# Reading a minibinder interface on RsmD

The binder covered a surface of RsmD, the 16S rRNA (guanine(966)-N(2))-methyltransferase of the Rhizobium/Agrobacterium group, formed by a helix, neighbouring strands and their loops. It was a 66-residue minibinder that made contact through two helices. All structures and outcomes here were computational predictions about the interface, not measurements.

Target: MRIVGGEFRGRSLAAPKSNTIRPTIDRTRESLFNILSHAYPESLDGTRILDVFAGTGAVGLEALSRGCRVALFVENGVEGRGLLWENIDALGLHGRARILRRDATKLGSVNNIEPFDVLFADPPYAQGQGEKAFVAAHLGGWLVPGALAILEERADVLVTVDPAFKLLESRTFGDSIMHFYRYEP

Starting binder: MSEQKRKIAEAIERRKAYLREQREKYEELLANGGEDDPDVKKFREEFIYSKEIVEESLREMDEYLQ

A model of the two together, with the target as the first chain:
Amino acid sequence: MRIVGGEFRGRSLAAPKSNTIRPTIDRTRESLFNILSHAYPESLDGTRILDVFAGTGAVGLEALSRGCRVALFVENGVEGRGLLWENIDALGLHGRARILRRDATKLGSVNNIEPFDVLFADPPYAQGQGEKAFVAAHLGGWLVPGALAILEERADVLVTVDPAFKLLESRTFGDSIMHFYRYEP
Amino acid sequence: MSEQKRKIAEAIERRKAYLREQREKYEELLANGGEDDPDVKKFREEFIYSKEIVEESLREMDEYLQ
């Protein structure tokens, strides 16, 4: 598994040792960032990304490689945070990558953290956790109005998110689907 | 488990080294340009932000090792 484009193209990312973490594969991540660069280029230029259910951090780290200014990774699991620390260290991103140990479905108030321009959520499939994370991000003030929010799910699962998120499009990648929303609270 | 703890301890030391290097760079820029130099002001803001993040990470890593 490795960074596909940008500043860190070709750099390796640490792989999970258990099957409790499902990393986004390189081809799927490449396709996502092709869509972002062509259809939503403002989402990558100096932006702040919130990567919930971050796992290895592959998506948030790719975003940093492609021009995002800072990333916050929400990861509650011990293995996931260990991988994030290792990957951030390997890329020298100590000052641009923050880890928040929290349940993404119970984020609470953003408090003193500056809200984010992009939300990416890749929860365990078919458990409704993505919808809950969107509600938590909305209610907690984690997103700026006009933010881009992206939810990955298994392609056969129906997704209904909080009305503050207006569906822009959906794209299928093999057995998974990504839904793109504009945050309009 | 002892290998994972060793990797985390090494990551702690690299983060401490990162902060020392950034502070030294800031002090050098300040000495050469002064407080009103635009490059000094920009670096100070970036350093304050990155220091906060790294210190938070160090606290969490220390908890992990206990």

The binder's first helix lay against the target's Trp85, Glu86, Asp89 and His94. Its second ran from the target's Val70 past Gly95 and Arg98 to Trp85 and Val78. Each design was made from, and compared with, the best so far, called the parent sequence.

## Charged residues around the patch

The first design carried Gln4→Lys/Lys7→Tyr/Glu60→Gln, and predicted binding fell sharply. In the parent sequence, binder Lys7 and Glu60 had formed salt bridges with target Glu86 and Arg81, respectively. Neither replacement carried a charge, but the variant could not be placed reliably on the target, and no single edit could be blamed.

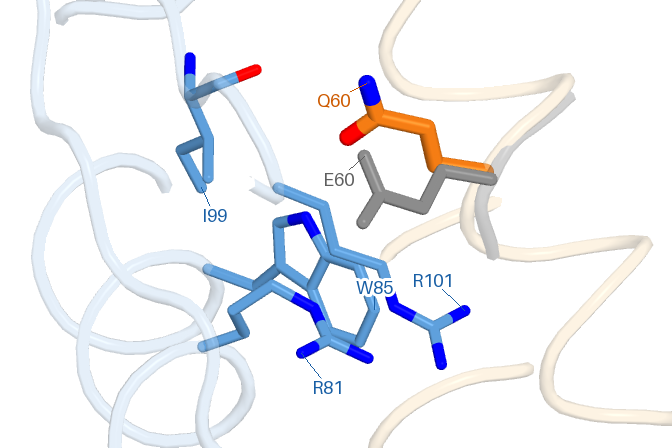
Glu60→Gln, overlaid on the earlier pose near target Arg81, Trp85 and Arg101, with the old side chain gray, the new one orange and target residues blue. Dashes in these pictures mark polar contacts in a single prediction; only those that persist from model to model count as bonds in the text.

The Tyr49→Glu variant was predicted to engage the target more strongly than the parent sequence did. On the second helix, tyrosine had rested against target Val70, whereas glutamate formed salt bridges with target Arg48 and Arg69. These apparently outweighed the like charge of nearby target Glu114. The edit was carried forward.

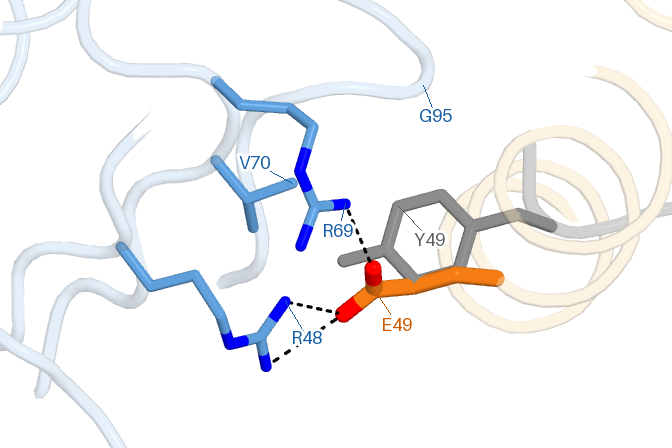
Tyr49→Glu beside target Arg48, Arg69 and Val70.

## Along the first helix

Carrying Arg15→Ala, the binder was greatly improved in predicted binding. Arginine had paired with target Asp89 and touched His94, while alanine kept only the His94 contact. Losing a salt bridge would not itself explain a gain, but a small side chain may have let the helix settle more comfortably. This design became the parent sequence.

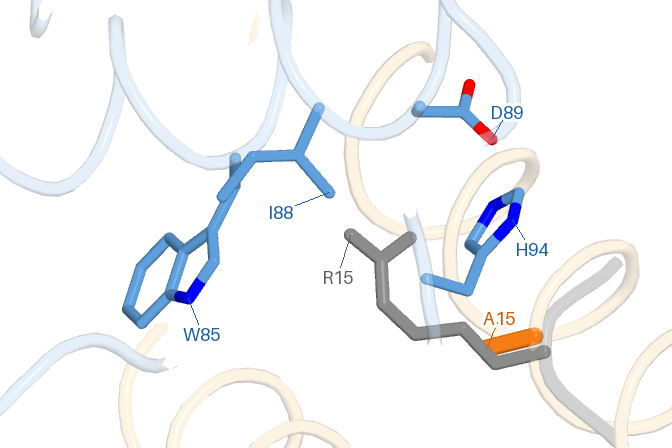
Arg15→Ala near target Trp85, Asp89 and His94.

Relative to the parent sequence, Ala17→Lys was expected to bind about the same. Neither side chain had a lasting contact with the target, so the added charge had no evident partner. Alanine was retained.

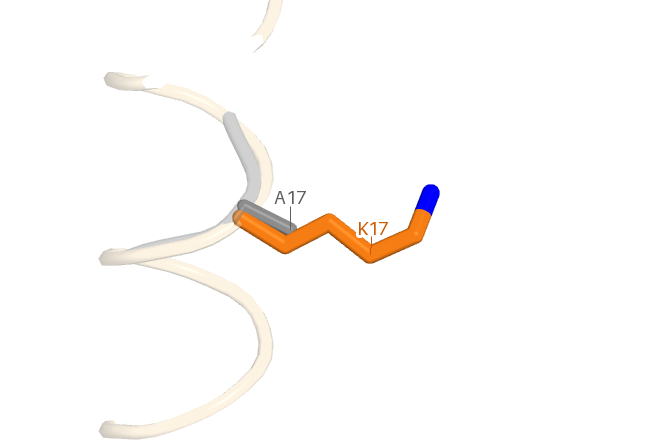
Ala17→Lys, with no target residue close enough to draw.

Next to the parent sequence, the Ala15→Leu variant bound far worse in prediction. Leucine touched target His94, as alanine had, and binder Glu63 gained a salt bridge with target Arg101, so the contacts did not explain the drop. Together with the arginine result, it suggested that position 15 had little room for bulk.

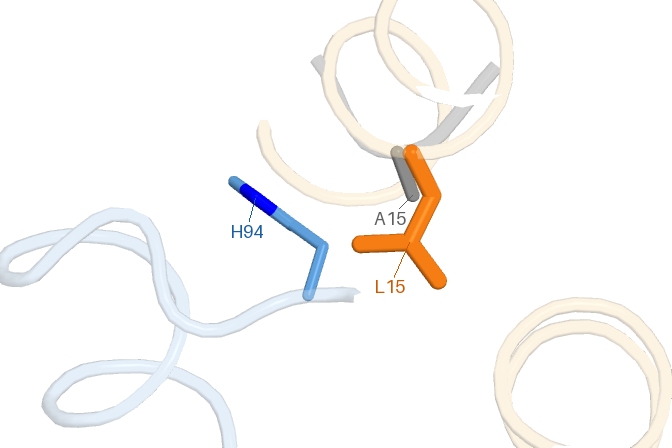
Ala15→Leu beside target His94.

## The second helix, from Val78 to Arg69 on the target

With Tyr64→Ile, predicted binding moved steeply downward. Near the binder's C-terminus, the tyrosine had lain against target Val78 and Trp85. Isoleucine held no persistent contact, and binder Ile8 also lost Trp85, although Ser57 gained it. The shorter, branched side chain probably could not cover the surface that the ring had.

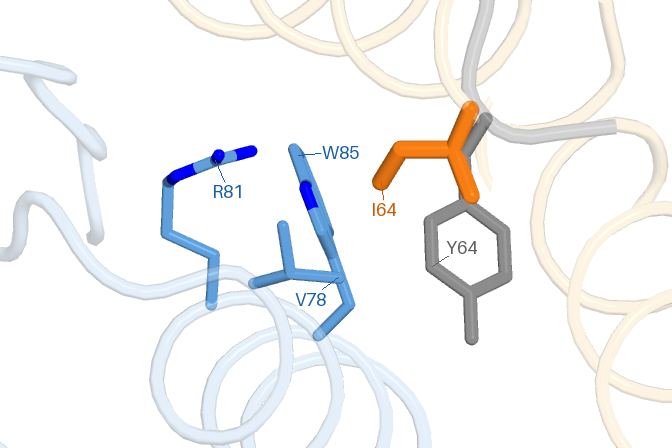
Tyr64→Ile near target Val78, Arg81 and Trp85.

The Ile53→Phe/Glu56→Gln/Tyr64→Leu variant engaged the target much less strongly in the model than the parent sequence did. Phenylalanine spread over target Val70, Arg96, Ala97 and Arg98, where isoleucine had touched Gly95 and Arg98. Glutamine still met Arg98 but without a salt bridge, and leucine kept target Val78 while trading Trp85 for Arg81. The cost could not be divided among the edits, though losing the ring at 64 echoed the previous design.

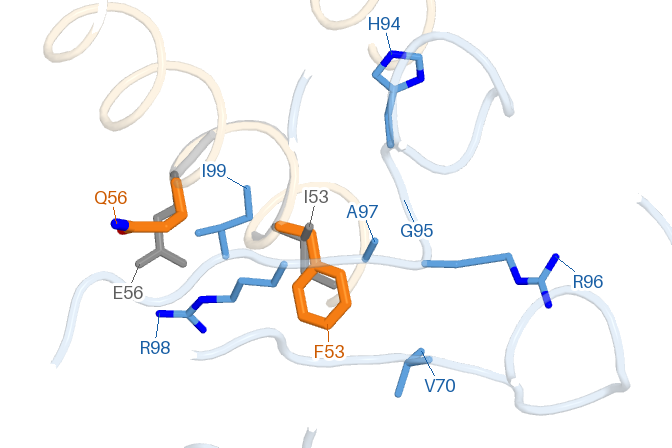
Ile53→Phe and Glu56→Gln against target Val70, Arg96, Ala97 and Arg98.

Carrying Glu49→Tyr/Ser50→Thr/Glu60→Asp, the binder was severely impaired in predicted binding. No dependable pose emerged. In the parent sequence, Glu49 had paired with target Arg48 and Arg69, Ser50 had hydrogen-bonded to the Gly95 backbone, and Glu60 had touched Trp85. Undoing the favourable edit at 49 plausibly contributed, but its share was unknown.

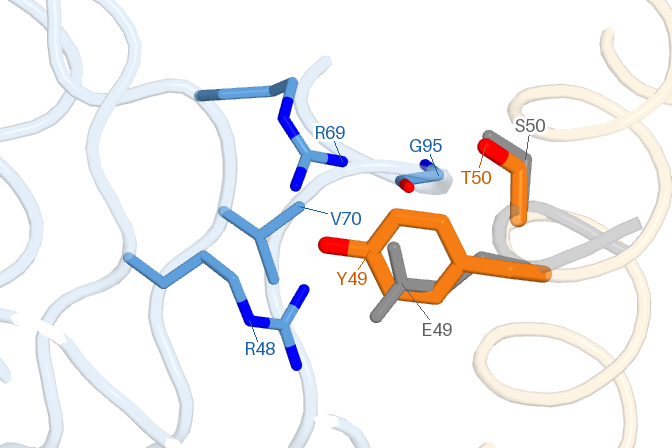
Glu49→Tyr and Ser50→Thr, overlaid on the earlier pose near target Arg48, Arg69 and Gly95.

Relative to the parent sequence, Glu46→Tyr made little difference to computed binding. Glutamate had only grazed target Arg69, and tyrosine lay against it. An aromatic ring can pair well with arginine, but this contact brought no clear benefit and the edit was not kept.

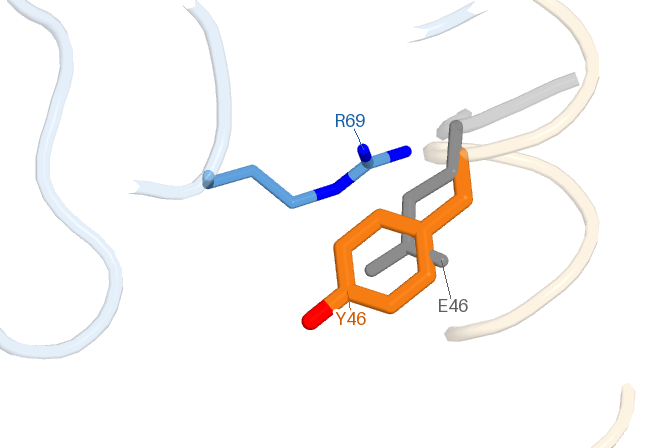
Glu46→Tyr beside target Arg69.

## The second helix across Arg98 and Trp85 on the target

Next to the parent sequence, the Ile53→Val variant was predicted to bind far worse. Valine touched target Gly95 and Arg98 just as isoleucine had, but binder Ser50 lost its hydrogen bond to the Gly95 backbone. Removing one methylene group may have loosened a close fit, although the contacts only partly accounted for so large an effect.

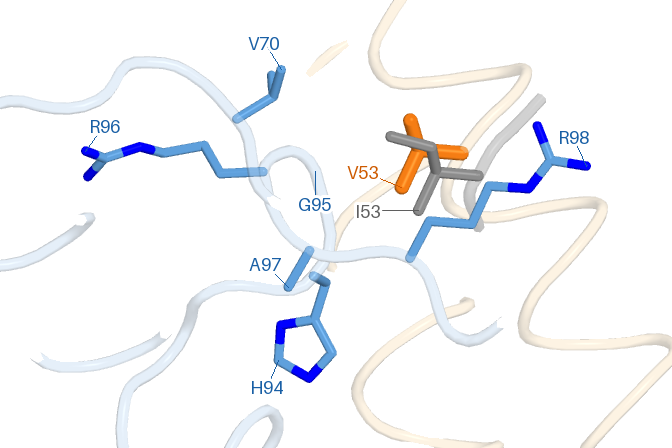
Ile53→Val near target Gly95 and Arg98.

For Glu60→Ile, the predicted direction of binding was downward. Glutamate had leaned on target Trp85, whereas isoleucine found no stable partner. Across the binder, Ile8 lost Trp85 and Lys7 lost its salt bridge with target Glu86, while Ser57 gained Trp85. Greater hydrophobicity did not help here, perhaps because a long, flexible side chain reached the ring more easily.

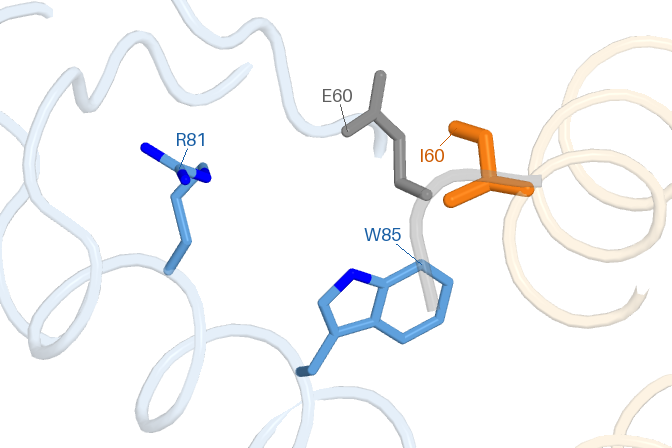
Glu60→Ile near target Arg81 and Trp85.

The Gln4→Lys/Ala11→Asn/Glu56→Trp variant was computed to engage the target far less strongly than the parent sequence did. Previously, Gln4 had brushed the target helix, Ala11 had sat against target Asp89, and Glu56 had paired with target Arg98. The variant's position was too uncertain to read new contacts or single out a cause.

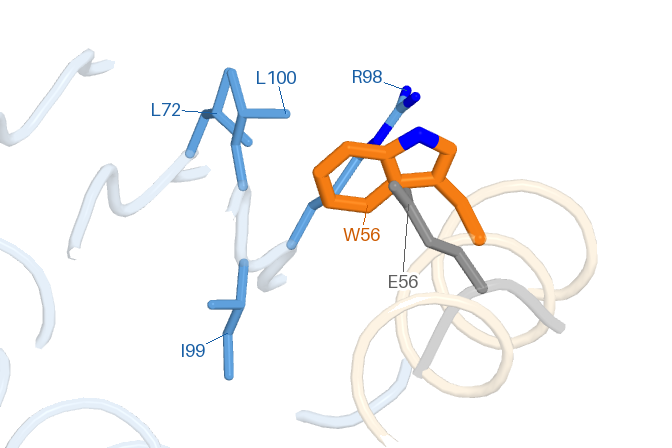
Glu56→Trp near target Leu72, Arg98 and Ile99.

Carrying Lys5→Glu/Glu56→Ser/Ser57→Asn, the binder was improved in predicted binding. Position 5 stayed clear of the target. Serine at 56 replaced the salt bridge to target Arg98 with a hydrogen bond and packing. Where Ser57 had made no regular contact, asparagine touched target Trp85 and hydrogen-bonded to the backbone of Ala97 and Ile99. An amide can both donate and accept hydrogen bonds, which suits a strand edge, but no design isolated its contribution. Binder Tyr64 also lost Trp85 and gained a hydrogen bond to the Val78 backbone. All three edits passed into the parent sequence.

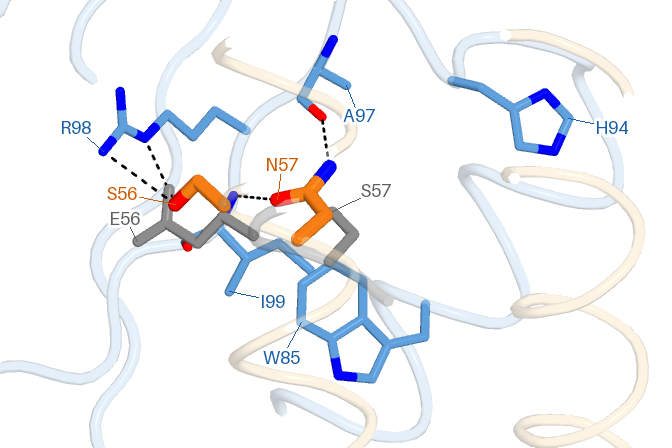
Ser57→Asn and Glu56→Ser against target Trp85, Ala97, Arg98 and Ile99.

## Around the target's Asp89

Relative to the parent sequence, Arg14→His/Arg23→Glu/Glu60→Gln was predicted to bind about equally. Histidine exchanged the salt bridge to target Asp89 for a hydrogen bond, and position 23 remained out of contact. Glutamine kept target Trp85 and added hydrogen bonds to the backbone of Ile99 and Arg101, while binder Asn57 lost Trp85. Gains and losses may have cancelled, and none of the edits was adopted.

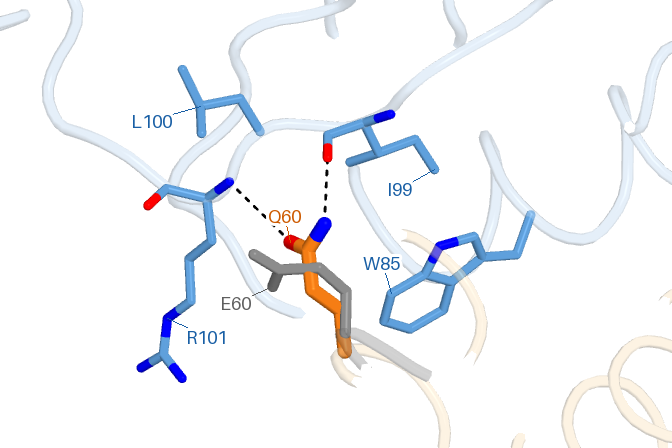
Glu60→Gln near target Trp85, Ile99 and Arg101.

Next to the parent sequence, the Ala11→Leu variant bound about equally well in the model. Leucine extended alanine's contact with target Asp89 to Trp85 and Glu86. However, binder Gln4 lost its hold on target Gly82, and Tyr64 regained Trp85 as Asn57 lost it. The extra bulk seemed to redistribute packing without net benefit, so alanine stayed.

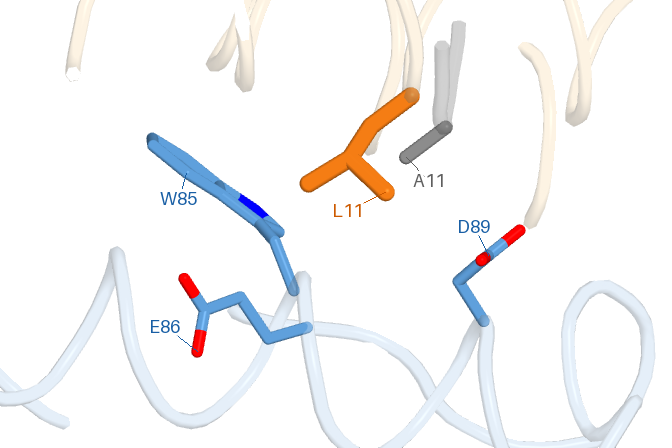
Ala11→Leu against target Trp85, Glu86 and Asp89.

With Arg14→Lys/Ala15→Arg/Tyr18→Ala, predicted binding dropped markedly. Lysine preserved the salt bridge to target Asp89, and arginine pressed on His94, which Ala15 had by then only skimmed. Alanine at 18 kept His94 but lost the tyrosine's contact with Gly95, and binder Lys7 parted from target Glu86. The result fitted the earlier preference for a small residue at 15, though the lost ring could also have mattered.

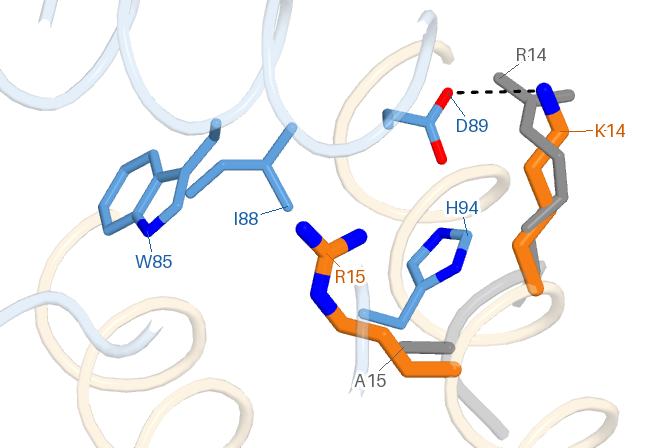
Arg14→Lys and Ala15→Arg near target Trp85, Asp89 and His94.

## What the target surface favoured

The best design carried Lys5→Glu/Arg15→Ala/Tyr49→Glu/Glu56→Ser/Ser57→Asn. It had a confidently modelled interface and was predicted to bind far better than the starting binder.

Final binder: MSEQERKIAEAIERAKAYLREQREKYEELLANGGEDDPDVKKFREEFIESKEIVESNLREMDEYLQ

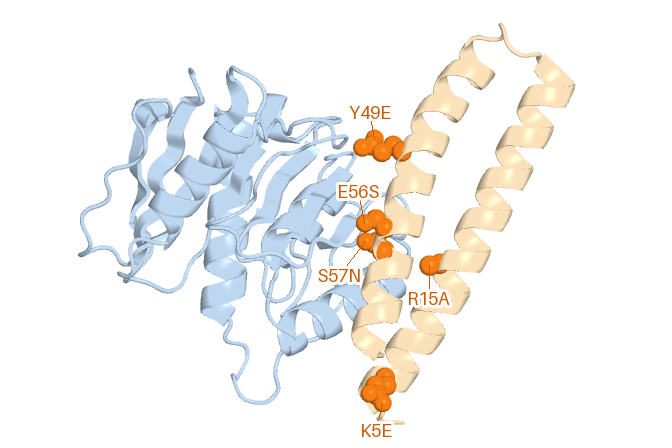
The final complex, with the target pale blue, the binder pale orange and side chains that differ from the start as orange spheres.

In single edits, the predictions favoured a small side chain at binder position 15 near target His94, and glutamate at 49 facing Arg48 and Arg69. They also favoured keeping isoleucine at 53 against the target's Gly95 and Arg98, and tyrosine at 64 against Val78. Serine at 56 and asparagine at 57, hydrogen-bonding to the target strand, were favoured as a set with Glu5.

Binder Ile8, Asn57, Glu60 and Met61 surrounded target Trp85, and position 60 appeared to suit a long polar side chain. Binder Lys7 and Arg14 supplied positive charge opposite target Glu86 and Asp89, though neither was tested alone. The predictions argued against bulk at 15, shortening Ile53, and isoleucine at 60 or 64, and they gave no clear reward for extra packing at 11 or 46.